Editing a nanobody against a Methylobacterium DUF6894 protein

The target is a DUF6894 domain-containing protein from Methylobacterium, and the sequence used may be just one domain of it.

Target sequence: MRLMARYFFDVHDSQVTTLDEYGAECADRAAVADEALRVLCEIAGDWPQRHLHHGLRVTVRDGSGHIVHAASIQLSAQWLDEDRPATTPSTRTSGIAA

Starting binder, a 124-residue nanobody: QVQLVESGGGLVQAGGSLRLSCAASERTDSIKGMGWFRQAPGKEREFVAAILPRFGITDYADSVKGRFTISRDNNKNTISLQMNSLKPEDTAVYYCAAKLTYSLSSSESAYDHWGQGTQVTVSS

The target's site combines a helical face (E35, R38, V39, E42, I43, D46), strand residues (R6, F9, V11, T18, A24, E25) and a loop from L19 to G23. Numbering is sequential along each chain, with no antibody scheme applied. All structures and binding effects here are computed, and none is measured. Each step edits the binder, starting from the best design so far.

Step 1 changes P to L at position 53, in CDR2. In this variant, predicted binding is weaker than in the starting design. The proline only grazes the target's Y22, and with leucine no reliable pose emerges. Proline restricts the backbone, so it may matter more for loop shape than for contact. P53 stays.

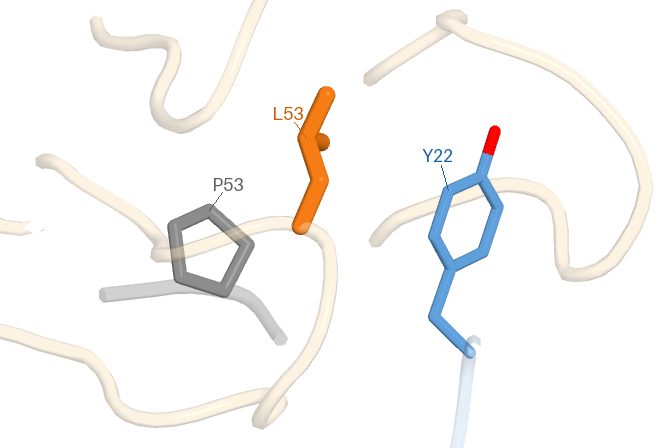
P to L at position 53 near the target's Y22, with the old side chain gray, the new one orange and target residues blue. Here and below, any dashes link polar atoms that lie close in one sampled model; only those that persist from model to model count as bonds in the text.

Step 2 changes K to R at position 32, in CDR1, and Y to L at position 102, in CDR3. The model expects binding to rise sharply. The lysine merely sits near the like charge of the target's R38. Arginine remains near that charge but rests against R38 and forms salt bridges to the target's E35 and E42, plausibly because its broad guanidinium group can span both acids. The binder's L102 keeps the tyrosine's packing on target V39 and E42 and its backbone hydrogen bond to E42, and also reaches I43. Elsewhere, the binder's L100 gains a backbone hydrogen bond to target R38, and its F55 trades target V39 for T18. Both edits carry forward, with their separate shares unknown.

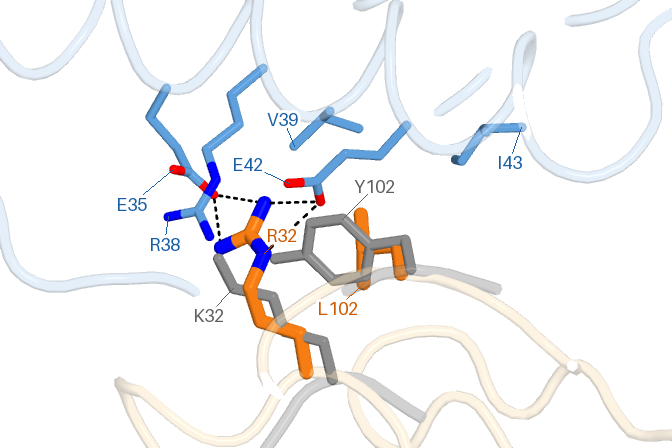
K to R at position 32 and Y to L at position 102, with target E35, R38, V39, E42 and I43.

Step 3 changes R to Y at position 27, in CDR1, and T to I at position 101, in CDR3. The pair appears to boost predicted binding. The arginine has no stable contact, whereas tyrosine brushes the target's Y22. Isoleucine lies against the target's E42, as threonine does. Such small contact differences do little to explain the gain. Both edits are kept.

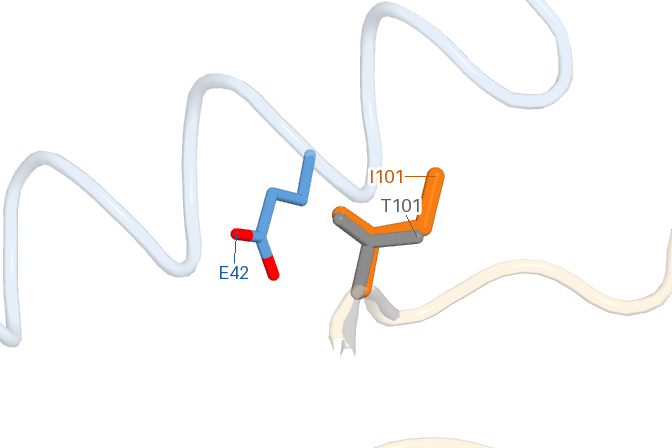
T to I at position 101, beside target E42.

Step 4 changes D to R at position 29 and R to P at position 32, both in CDR1. Modelled binding is far weaker than in the best design so far, and the variant has no dependable pose. The aspartate hydrogen-bonds to the backbone of target E25, a role that arginine may not fill, and proline cannot form the salt bridges to target E35 and E42. Either loss could be responsible. Neither edit is kept.

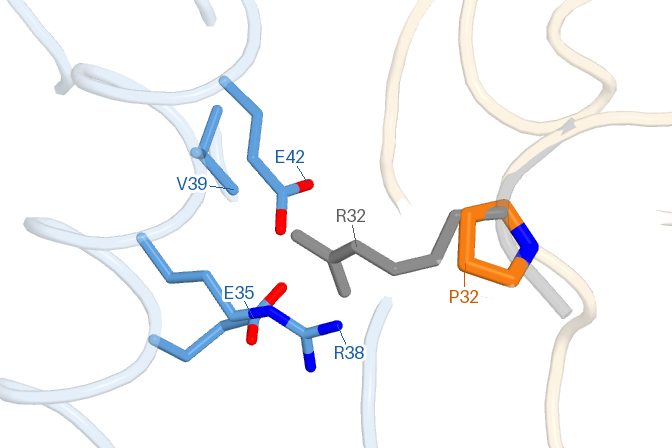
R to P at position 32, overlaid on the earlier pose, with target E35, R38, V39 and E42.

Step 5 changes I to L at position 101 and S to F at position 103, both in CDR3. The model expects binding to fall steeply and cannot place the binder with confidence. The isoleucine packs against target E42 and the serine hydrogen-bonds to target D46. Phenylalanine replaces a small hydroxyl with a bulky ring beside an acid, a likely mismatch, though leucine's different branching may also matter. Both edits are dropped.

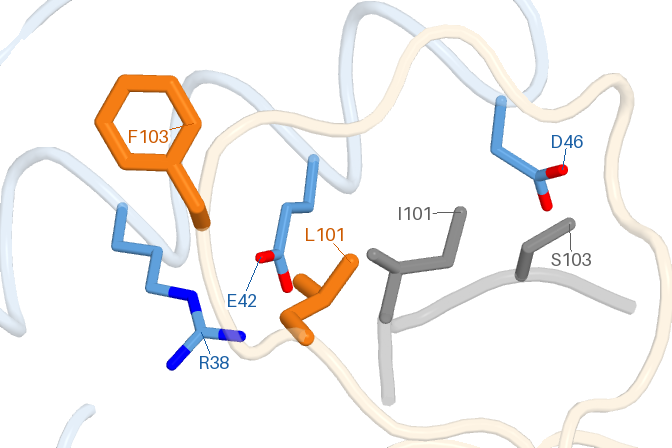
I to L at position 101 and S to F at position 103, overlaid on the earlier pose, with target R38, E42 and D46.

Step 6 changes D to I at position 29. This appears to compromise predicted binding severely. The hydrogen bond to the backbone of target E25 disappears, and isoleucine finds no lasting contact in its place. Since this edit stands alone, it suggests that the strand needs a polar partner here. D29 stays.

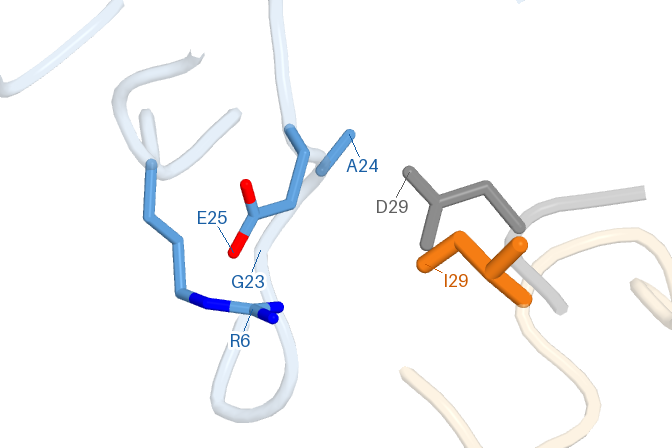
D to I at position 29, with target R6, G23, A24 and E25.

Step 7 changes I to W at position 57, in CDR2. Predicted binding is stronger than in the best design so far. Isoleucine touches only the target's T18, while tryptophan covers V11, T18 and I43 and hydrogen-bonds to T18. The large indole seems suited to this patch, offering both nonpolar surface and a hydrogen-bond donor. The gain comes even though the binder's framework R72 loses its salt bridge to target E21 and its L102 leaves target I43. W57 carries forward.

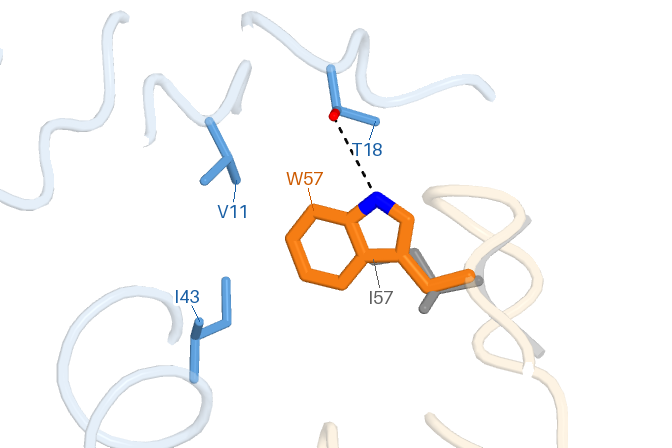
I to W at position 57, with target V11, T18 and I43.

Step 8 changes P to D at position 53 and R to H at position 54, both in CDR2. The model expects a large drop in binding, with no trustworthy pose. In the best design so far, P53 rests on target Y22. The binder's R54 packs on target D20 and Y22, forms salt bridges to D20 and E35, and shares a backbone-to-backbone hydrogen bond with E21. Histidine is shorter and mostly uncharged, and aspartate brings negative charge to an acidic loop, so both could hurt. Neither is kept.

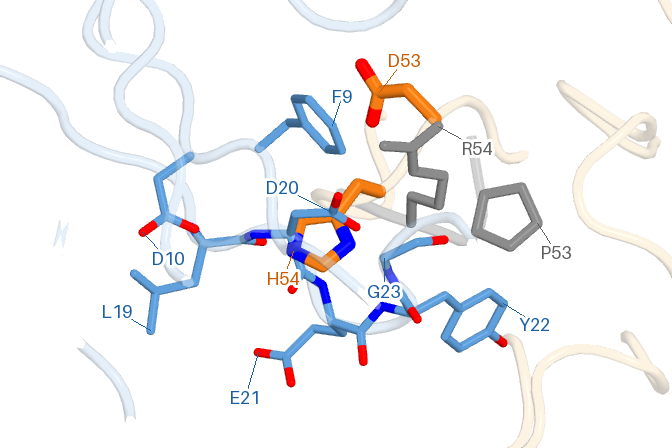
P to D at position 53 and R to H at position 54, overlaid on the earlier pose, with target D20, E21 and Y22.

Step 9 changes P to M at position 53 and L to W at position 100, in CDR3. Together they appear to weaken predicted binding greatly. Methionine still packs on target Y22, and tryptophan keeps the backbone hydrogen bond to target R38. Other contacts shift both ways: the binder's W57 loses target V11, for example, while its F55 regains V39. These exchanges do not account for so large a decline. Both edits are discarded.

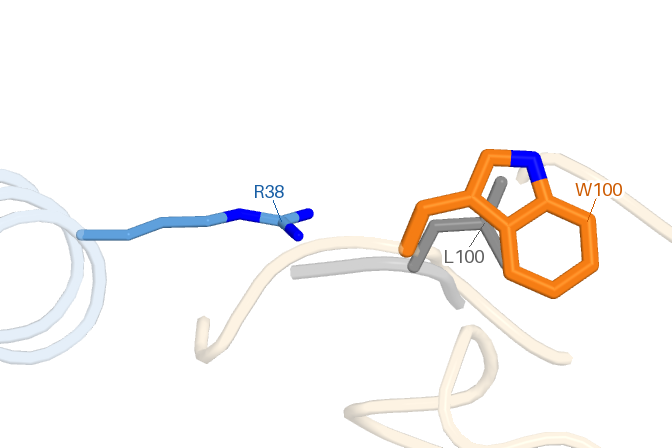
L to W at position 100, beside target R38.

Step 10 changes L to K at position 102. Modelled binding is much weaker than in the best design so far, and no convincing pose is found. Leucine packs on the target's V39 while its backbone hydrogen-bonds to E42. Despite the acids nearby, lysine probably puts a charge where the helix offers nonpolar surface. L102 stays.

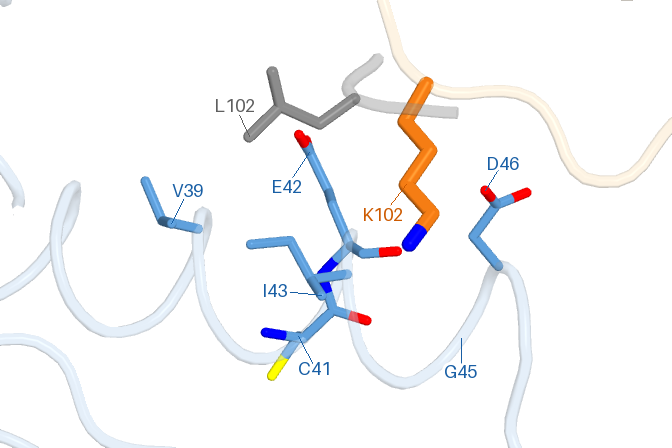
L to K at position 102, overlaid on the earlier pose, with target V39, E42, I43 and D46.

Step 11 changes R to S at both position 32 and position 54. The model expects binding to fall a long way, and the pose is unresolved. Serine is short and neutral, so it can replace neither set of salt bridges to the target's D20, E35 and E42. Both arginines stay.

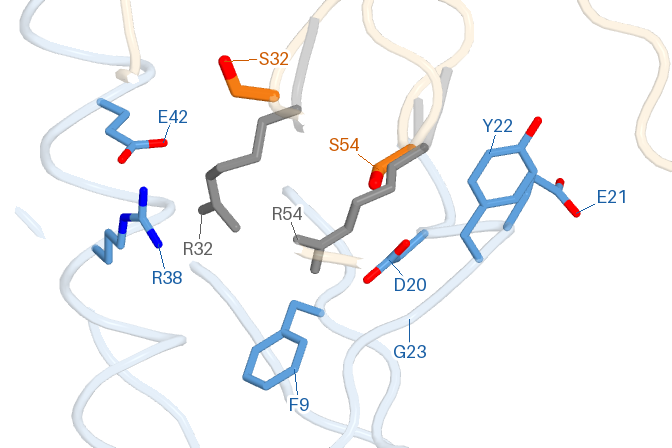
R to S at positions 32 and 54, overlaid on the earlier pose, with target D20, Y22, R38 and E42.

Step 12 changes R to E at position 54. This appears to damage predicted binding badly, leaving no reliable pose. Glutamate would face the target's D20 and E35, presumably turning attraction into repulsion. This edit isolates position 54 and supports a need for positive charge there. It is not kept.

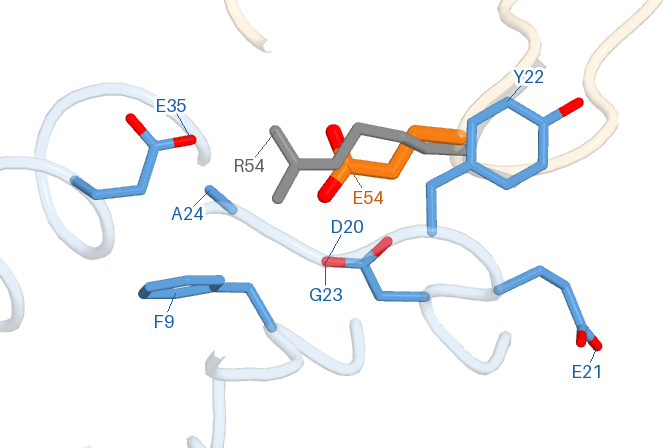
R to E at position 54, overlaid on the earlier pose, with target D20, E21, Y22 and E35.

Step 13 changes R to A at position 32 and R to P at position 54. Predicted binding is far below that of the best design so far, with no settled placement. The charges that pair with the target's acids are removed, and proline also lacks a backbone NH, which might disturb the hydrogen bond to target E21. Both edits are dropped.

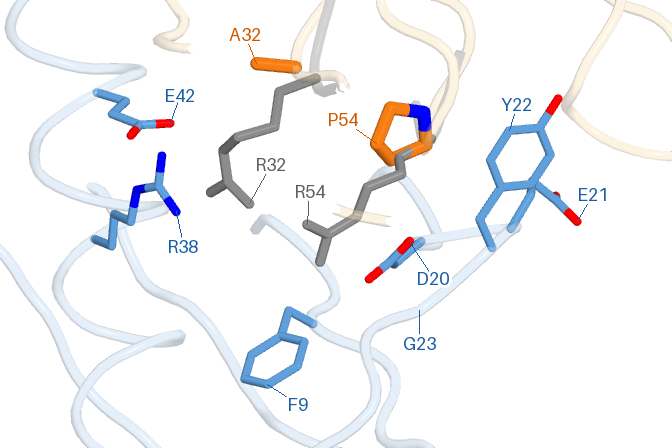
R to A at position 32 and R to P at position 54, overlaid on the earlier pose, with target D20, E21, R38 and E42.

Step 14 changes R to Y at position 32 and S to N at position 103. The model expects a steep loss of binding and gives no dependable pose. Tyrosine offers bulk but no charge for target E35 and E42. Asparagine can hydrogen-bond, but may not fit where serine nestles against target D46. The effects cannot be separated, and neither edit is kept.

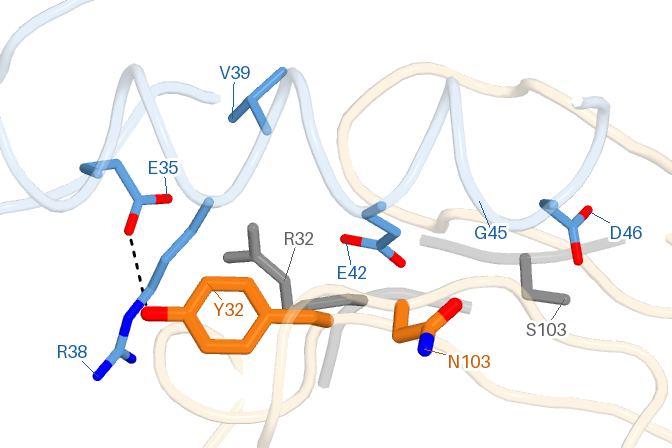
R to Y at position 32 and S to N at position 103, with target E35, R38, E42 and D46.

Step 15 changes L to M at position 102 and L to V at position 104, both in CDR3. The pair appears to cut predicted binding heavily. The backbone hydrogen bonds to target E42 and D46 survive, and methionine packs on E42 as well as V39. The binder's R32 and F55 even gain packing, but its D29 loses a salt bridge that it makes to target R6 in the best design so far. That loss may contribute, though the local contacts leave the result unexplained. Both leucines stay.

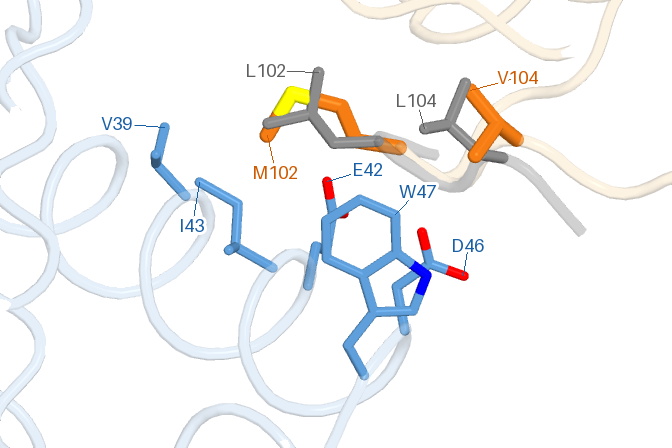
L to M at position 102 and L to V at position 104, with target V39, E42, I43 and D46.

Step 16 changes L to Y at position 102 and S to T at position 105, also in CDR3. Computed binding is weaker than in the best design so far. Threonine, like serine, hardly reaches target D46. Tyrosine adds a hydrogen bond to target E35 and packing on R38 and E42. However, the binder's R32 loses its salt bridge to target E42, and its R54 gives up target Y22 and the backbone bond to E21 while gaining one to G23. The ring may gain its contacts at the arginines' expense. Neither edit is kept.

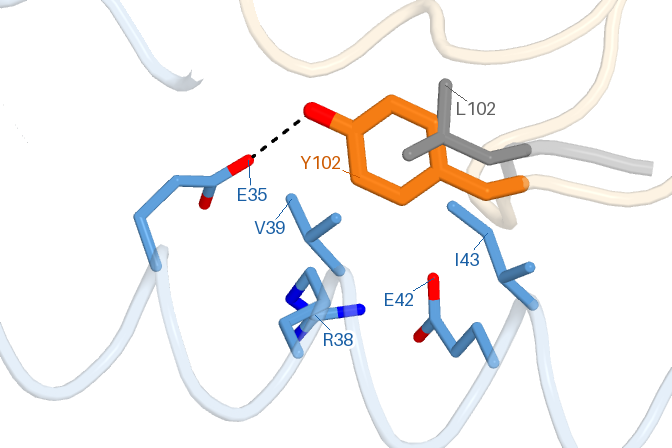
L to Y at position 102, with target E35, R38, V39, E42 and I43.

Step 17 changes F to L at position 55, in CDR2, and L to I at position 100. The model expects binding to fall. Leucine retains phenylalanine's packing on target V11 and T18 but misses D20, while isoleucine preserves the backbone hydrogen bond to target R38. Reduced coverage at position 55 is a plausible cause, though it is not tested alone. Both edits are discarded.

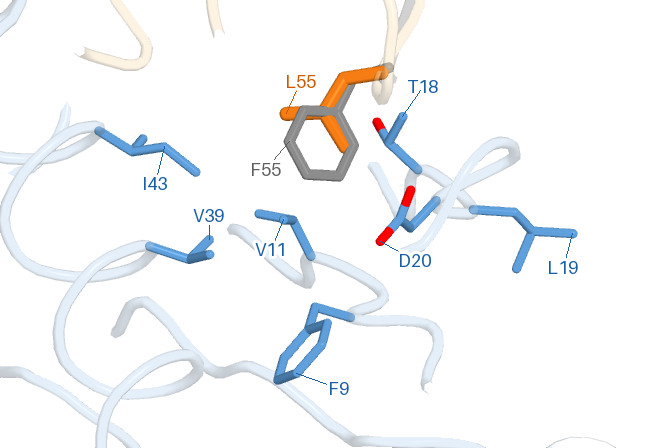
F to L at position 55, with target V11, T18 and D20.

Step 18 changes R to E at position 32 and L to Y at position 102. These appear to compromise predicted binding severely, and no credible pose results. Tyrosine replaces the leucine on target V39, as it does in step 16 with a milder decline. That points toward the glutamate, which would likely repel target E35 and E42 despite the positive R38 nearby. Neither edit is kept.

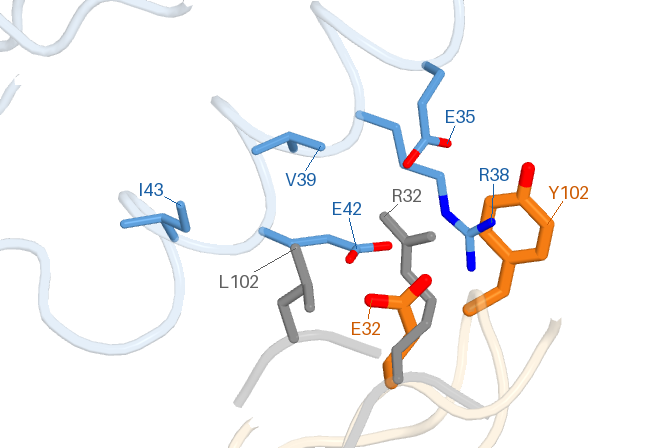
R to E at position 32 and L to Y at position 102, overlaid on the earlier pose, with target E35, R38, V39 and E42.

The best design overall comes from step 7 and carries Y27, R32, W57, I101 and L102. It is predicted to bind far better than the start, and its interface is modelled with confidence.

Final sequence: QVQLVESGGGLVQAGGSLRLSCAASEYTDSIRGMGWFRQAPGKEREFVAAILPRFGWTDYADSVKGRFTISRDNNKNTISLQMNSLKPEDTAVYYCAAKLILSLSSSESAYDHWGQGTQVTVSS

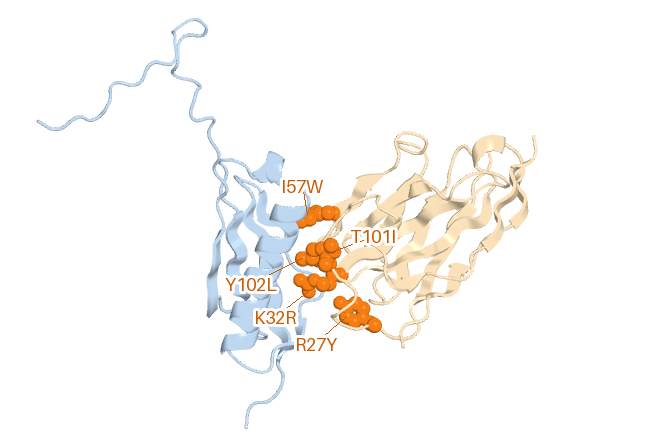
The final complex, with the target pale blue, the binder pale orange and side chains that differ from the start as orange spheres.

Against this target, the predictions favor arginines at binder positions 32 and 54 to engage the acidic D20, E35 and E42. They favor aromatic side chains at 55 and 57 over the target's V11 and T18, with tryptophan extending to I43. Along the target's helix they favor leucine at 102 against V39, a small hydroxyl at 103 for D46, and CDR3 backbone hydrogen bonds to R38, E42 and D46. At the other edge they favor aspartate at 29, facing the target's R6 and E25 backbone, and proline at 53 beside Y22. The evidence is most direct for positions 29, 53, 54, 57 and 102, which are each edited alone. The predictions argue against neutralizing or reversing the arginines, placing a charge at 102, making 29 nonpolar or replacing P53, and they show that extra contacts need not mean a better design.